# A minibinder along a strand of the acyltransferase YncA

## The starting design

The starting design was a 68-residue minibinder that laid its second strand alongside a strand near the N-terminus of its target, the L-amino acid N-acyltransferase YncA from Acidaminobacter.

Target sequence: MAKKPVMVRPATKEDVPAIRQIMQEAFSFYAMKVGISSPGSVQALEETCADIEKQLEEKIILVAEVEGVVAGSVRLEVMADGSVYFSRFGVLNVFKGKKIGDRLMAAVDDYMEDNGFDRLILHTAACLLSLIRFYYSKGFVIVSSDAPRGYTRALLCKHYENTQSQYAVGGSW

Starting binder sequence: MSRRERLEINIAVRVRVNGRTYWFFLNQDMFREMKRDPDEYFREVAEERGLGRYFRGRLEVFVDRPFR

All structures and changes in binding described here were computed from models of the interface, not measured.

The binder's Trp23 and Phe25 formed backbone hydrogen bonds with the target's Val8 and Val6, respectively, and their side chains reached toward a target helix bearing Arg103, Ala106, Ala107 and Asp110. The binder's second and third helices met the target's N-terminal loop around Lys4 and Pro5. Each variant was built on, and compared with, the best design up to that point, called the reference.

## The flanks of the paired strand

Predicted affinity for the Glu60Gln variant stayed about the same. Neither side chain at this site on the binder's third strand made lasting contact with the target, so the charge probably had little to contribute. The starting design remained the reference.

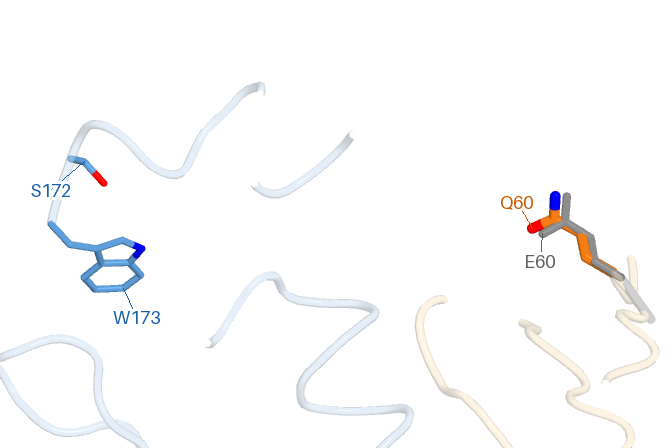
Glu60Gln near the target's Ser172 and Trp173, with the old side chain in gray, the new one in orange and target residues in blue. The close-ups each come from a single predicted structure, whose polar contacts are dashed; the text goes by what most predictions agree on, which may be fewer bonds.

Glu48Val + Arg49Lys was predicted to be highly detrimental to binding and was dropped. On the binder's third helix, Glu48 had formed a salt bridge with the target's Lys4, which valine could only rest against. Lys49 kept arginine's contacts with the target's Pro5 backbone and Met7, but lost the salt bridge to Glu65 and the packing against Glu67. The binder's Leu51 also left the target's Arg9. Lysine is shorter than arginine and lacks its broad guanidinium group, which may explain why keeping the charge did not keep the bridge. Either change could have carried most of the cost.

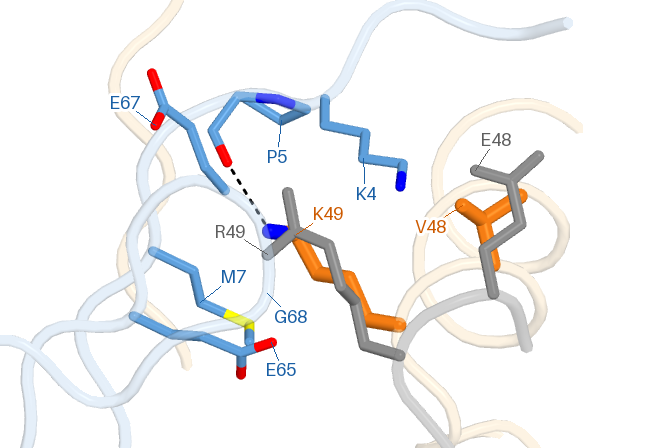
Glu48Val + Arg49Lys with the target's Lys4, Pro5, Met7, Glu65 and Glu67.

With Arg16Gln + Glu60Asn, the complex was expected to be about as stable as before, and the reference stood. On the binder's first strand, Gln16 only grazed the target's Asp114, as arginine had, while position 60 still had no regular partner. Elsewhere, the binder's Ile9 gained packing and a backbone hydrogen bond with the target's Arg103, to no evident benefit.

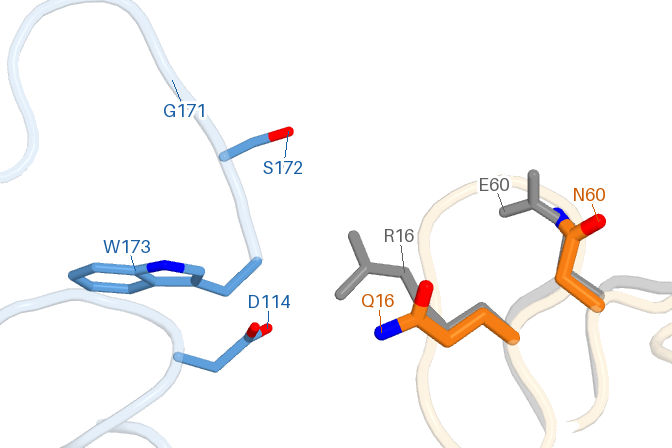
Arg16Gln + Glu60Asn with the target's Asp114, Gly171, Ser172 and Trp173.

## The face of the target helix

The complex bearing Phe25Glu + Glu60Leu was predicted to be looser than the reference complex, and neither change was kept. The binder's Phe25 had nestled among the target's Val6, Val8, Arg103 and Ala106. Glutamate preserved the backbone pairing and formed a salt bridge with Arg103, but gave up that packing. The binder's Trp23 also lost the target's Leu62, and its Glu48 lost the bridge to Lys4. Since Leu60 stayed clear of the target, the likelier cause was the exchange of an aromatic ring for a charge on a largely nonpolar patch.

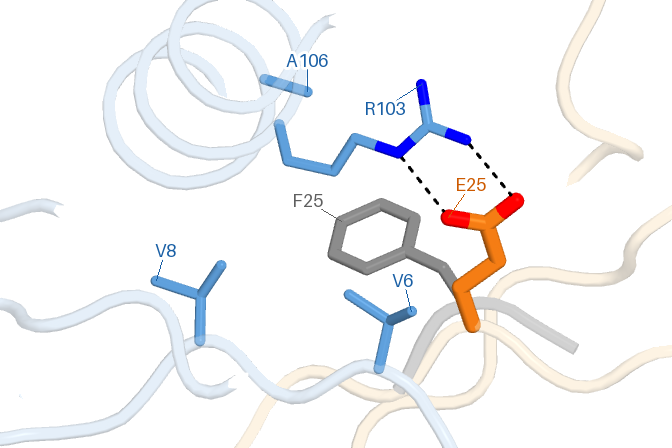
Phe25Glu with the target's Val6, Val8, Arg103 and Ala106.

The modelled affinity conferred by Asn10Asp + Tyr41Arg trailed far behind that of the reference, which was retained. On the binder's first strand, Asp10 turned a glancing contact with the target's Arg103 into a salt bridge. On its third helix, Arg41 lost tyrosine's light contact with the target's Pro5. The binder's Phe67 and Tyr22 also came away from the target's Arg103 and Pro10, respectively. The new bridge may have drawn Arg103 out of useful packing, but these contacts did not fully explain so large a drop or assign it to either change.

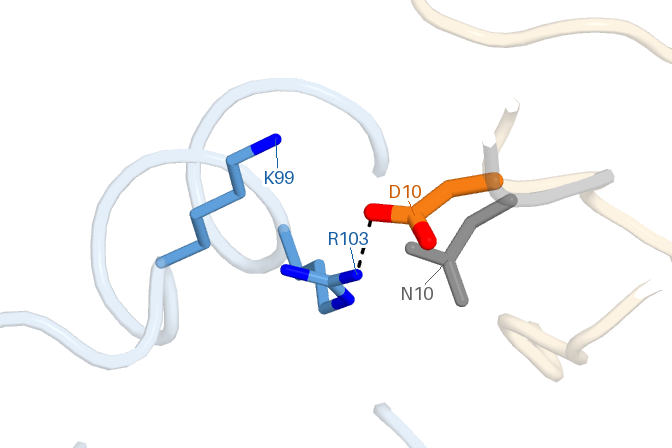
Asn10Asp with the target's Lys99 and Arg103.

Between the reference and the Arg6Asn + Arg14Trp variant, neither was predicted to be the better binder, so the reference stayed. Position 6, in the binder's first helix, did not engage the target in either form. On its first strand, Trp14 still lay against the target's Asp110 but could not reproduce arginine's salt bridge to Asp114. Elsewhere, the binder's Trp23 gained the target's Arg9, its Glu48 lost the bridge to Lys4, and its Asp64 no longer sat close to the like-charged Asp110. These gains and losses may have cancelled.

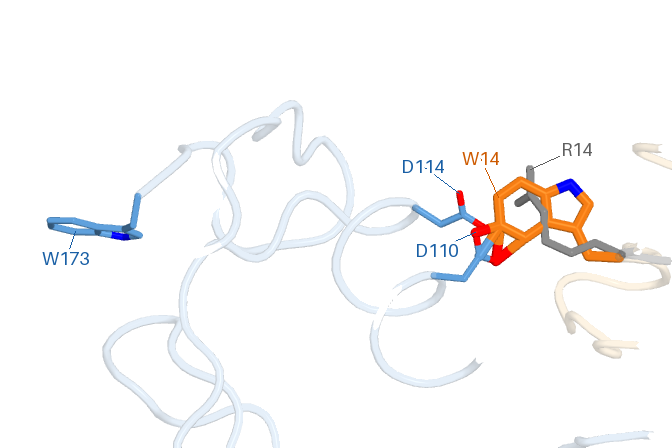
Arg14Trp with the target's Asp110, Asp114 and Trp173.

Predicted affinity for the Phe25Lys variant fell sharply, and the change was rejected. The complex could not be modelled with confidence, leaving no new contacts to interpret. This change came alone, so it isolated the binder's position 25. Together with the glutamate variant, it suggested that the patch around the target's Val6 and Val8 suited a hydrophobic side chain better than a charge of either sign.

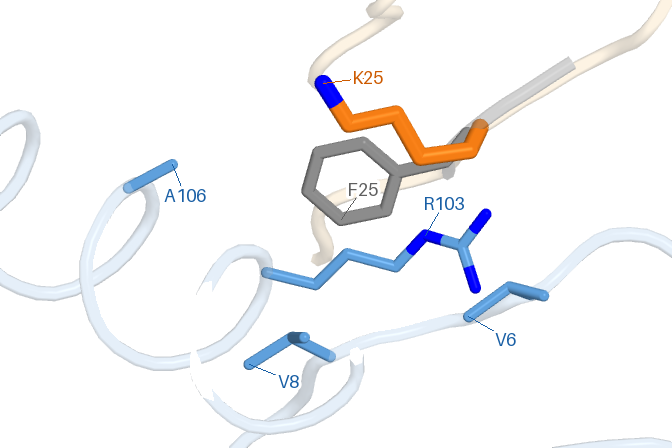
Phe25Lys with the target's Val6, Val8, Arg103 and Ala106.

For binding to the target, Asn10Tyr was computed to be roughly neutral and was not adopted. The tyrosine ring lay against the target's Arg103, which asparagine had only brushed, and the binder's Arg14 gained a salt bridge to the target's Asp110. The added contacts did not explain the unchanged result.

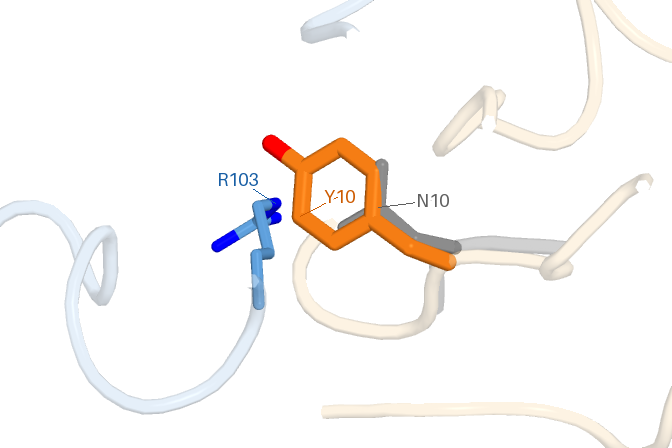
Asn10Tyr beside the target's Arg103.

Once the binder acquired Ile9Leu, the complex was expected to be more stable, and this variant became the reference. In the loop before the binder's first strand, isoleucine had made no persistent contact. Leucine reached the target's Val6, and the residue formed a backbone hydrogen bond with Arg103. Leucine branches farther from the backbone than isoleucine, which may have let it extend the hydrophobic cluster around the binder's Phe25. The hydrogen bond had appeared earlier without a predicted gain, making the Val6 contact the more plausible explanation.

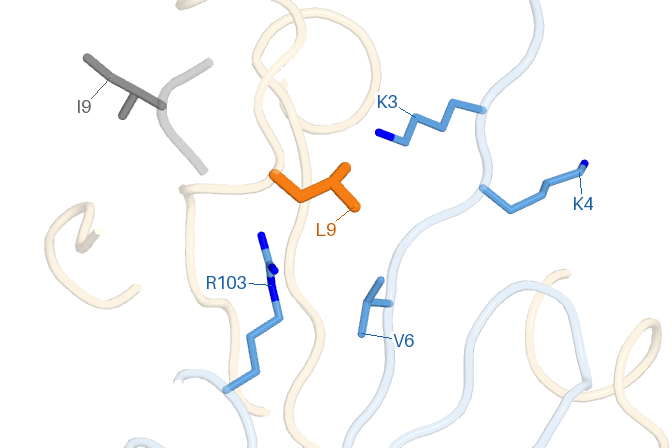
Ile9Leu, with the old binder laid onto the new pose, beside the target's Lys3, Lys4, Val6 and Arg103.

## Both sides of the target strand and the nearby charges

The complex bearing Leu51Phe was likely looser than the reference complex, according to the model, and leucine was kept. From the binder's fourth helix, Leu51 had touched the target's Met7 and Arg9, whereas phenylalanine held only Arg9. The binder's Arg49 also lost packing with the target's Met7 and Glu65, and its Tyr54 left Thr12. In this background, the larger ring may have displaced its neighbors.

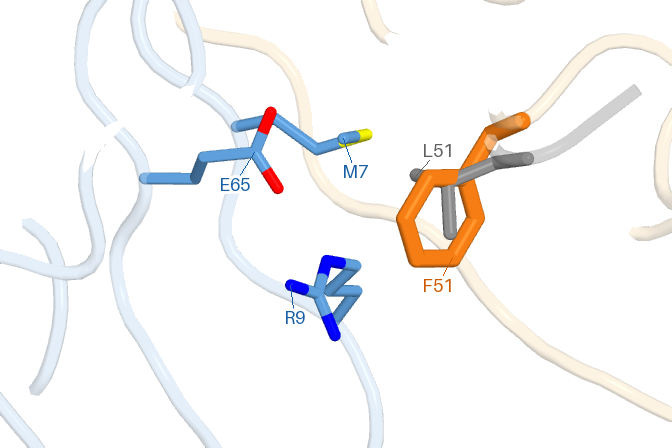
Leu51Phe with the target's Met7, Arg9 and Glu65.

The predicted affinity conferred by Leu7Asp + Asp64Lys exceeded that of the reference, and both changes were carried forward. On the binder's third strand, Asp64 had sat close to the target's Asp110, a pairing of like charges. Lys64 lay against that aspartate and formed a salt bridge with it. Position 7, in the binder's first helix, merely traded a faint contact with the target's Met1 for one with Lys3.

Elsewhere, the binder's Glu8 gained a bridge to the target's Lys99 and its Trp23 reached Tyr111, while its Phe24 and Tyr54 lost the target's Pro5 and Thr12, respectively. Turning repulsion into attraction was the most plausible source of the gain, although neither change was tested alone.

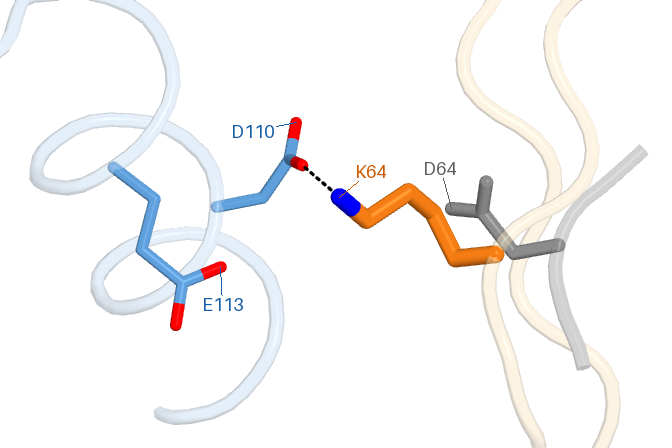
Asp64Lys with the target's Asp110 and Glu113.

Of the reference and the Tyr22Trp + Asn27Glu variant, the better predicted binder was the reference, which stayed in place. On the binder's paired strand, Tyr22 had covered the target's Arg9 and Pro10, whereas tryptophan covered Met7 and Arg9. In a binder loop, Glu27 converted a slight contact with the target's Lys3 into a salt bridge. The binder's Asn10 gained a hydrogen bond to the target's Arg103 and its Phe24 regained Pro5, but Leu9 lost its hold on Val6 and Arg103. The losses at the binder's positions 9 and 22 may have outweighed the additions.

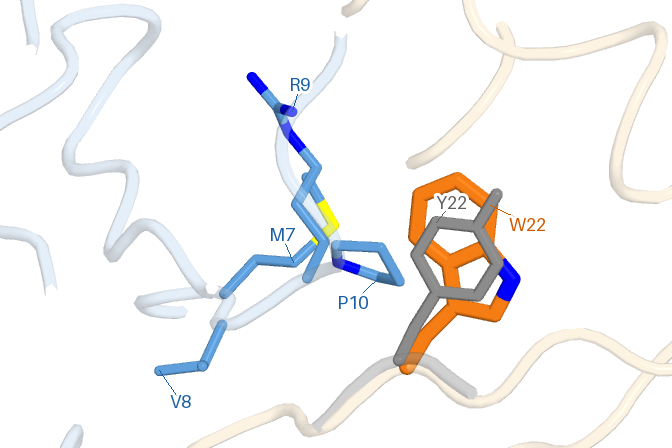
Tyr22Trp with the target's Met7, Val8, Arg9 and Pro10.

Predicted affinity for the Tyr22Met + Trp23Phe variant went down, and both changes were discarded. The binder's Met22 kept the target's Arg9 but, like tryptophan at this position, missed Pro10. Phe23 preserved the backbone pairing and touched the target's Trp173, yet no longer reached Leu62 or Tyr111. Lacking the indole NH, it also lost the hydrogen bond to Asp110, and the binder's Lys64 stopped packing against that residue. New contacts from the binder's Thr21, Arg53 and Tyr54 apparently did not compensate. The smaller ring probably fitted less well, though its effect could not be separated from that of Met22.

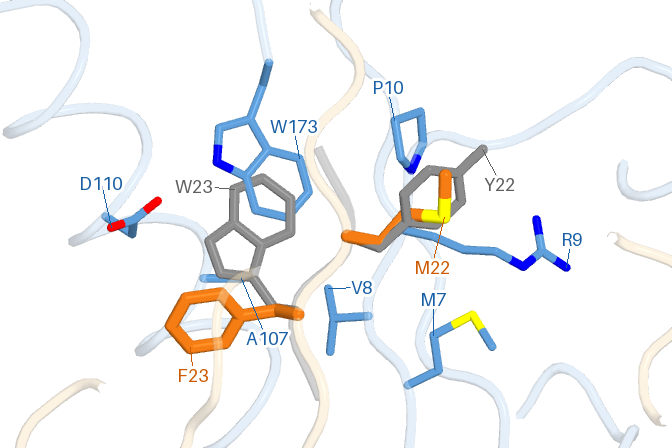
Tyr22Met + Trp23Phe with the target's Val8, Arg9, Pro10, Ala107, Asp110 and Trp173.

Leu51Phe, now made in the reference carrying Asp7 and Lys64, was predicted to be about neutral and was not kept. Here the binder's Leu51 touched only the target's Met7, and phenylalanine exchanged that contact for Arg9 without losses elsewhere. The neighboring contacts it had disrupted earlier were already largely absent, which may explain why the same change had a different effect.

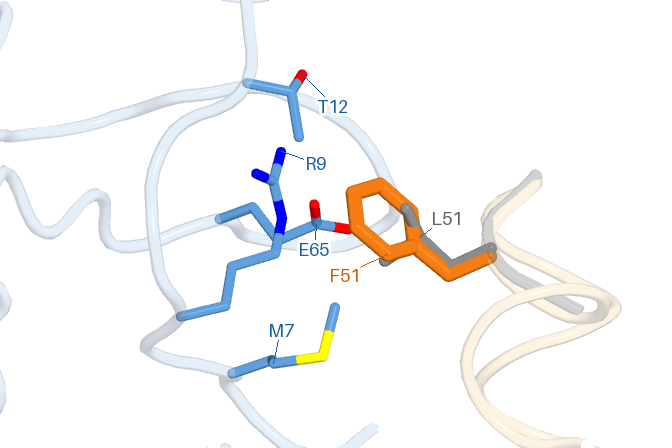
Leu51Phe with the target's Met7, Arg9, Thr12 and Glu65.

With Glu8Asp, the complex was expected to be about as stable as before, and the reference was unchanged. In the binder's loop, glutamate had formed a salt bridge with the target's Lys99, which the shorter aspartate scarcely reached. That bridge therefore seemed to contribute little, as is common for ion pairs between flexible loop residues.

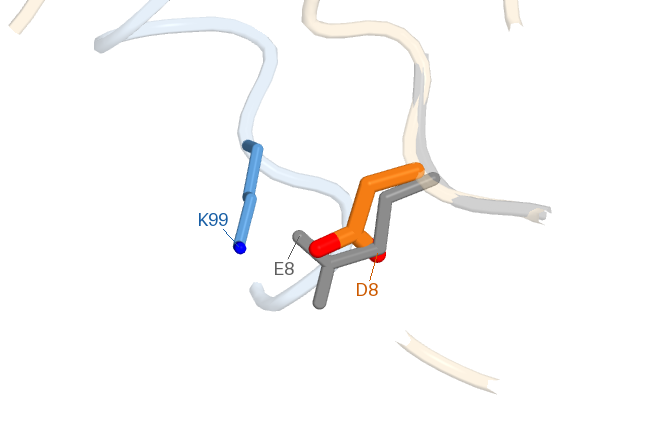
Glu8Asp beside the target's Lys99.

## The resulting interface

The best design combined Leu7Asp + Ile9Leu + Asp64Lys. It was predicted to bind far better than the starting design, and its interface was modelled with confidence.

Final binder sequence: MSRRERDELNIAVRVRVNGRTYWFFLNQDMFREMKRDPDEYFREVAEERGLGRYFRGRLEVFVKRPFR

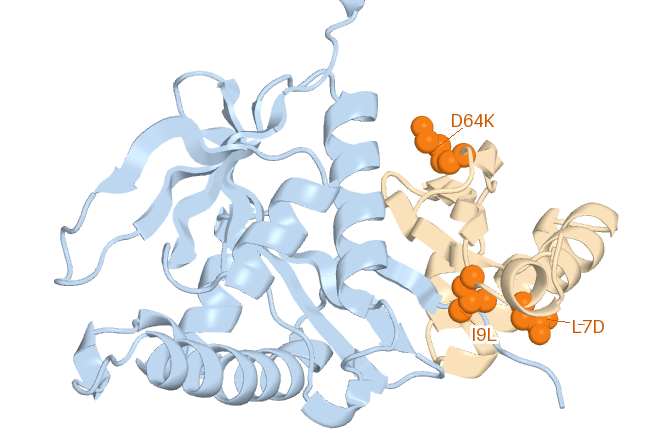
The whole final complex, with the target in pale blue, the binder in pale orange and the side chains that differ from the start as orange spheres.

The predictions favored a binder that paired its backbone with the target's Val6 and Val8 and covered the adjoining nonpolar surface. That meant phenylalanine at binder position 25, leucine at 9 and, on evidence from paired changes, tryptophan at 23 and tyrosine at 22. Around this core they favored complementary charges on the binder: Lys64 facing the target's Asp110, and Glu48 and Arg49, tested only together, facing Lys4 and Glu65. Binder positions 6, 8, 14, 16 and 60 appeared more tolerant, while phenylalanine at 51 offered no advantage over leucine.

The predictions argued against a charge at binder position 25, an acid beside the target's Asp110, and new salt bridges that came at the expense of established packing.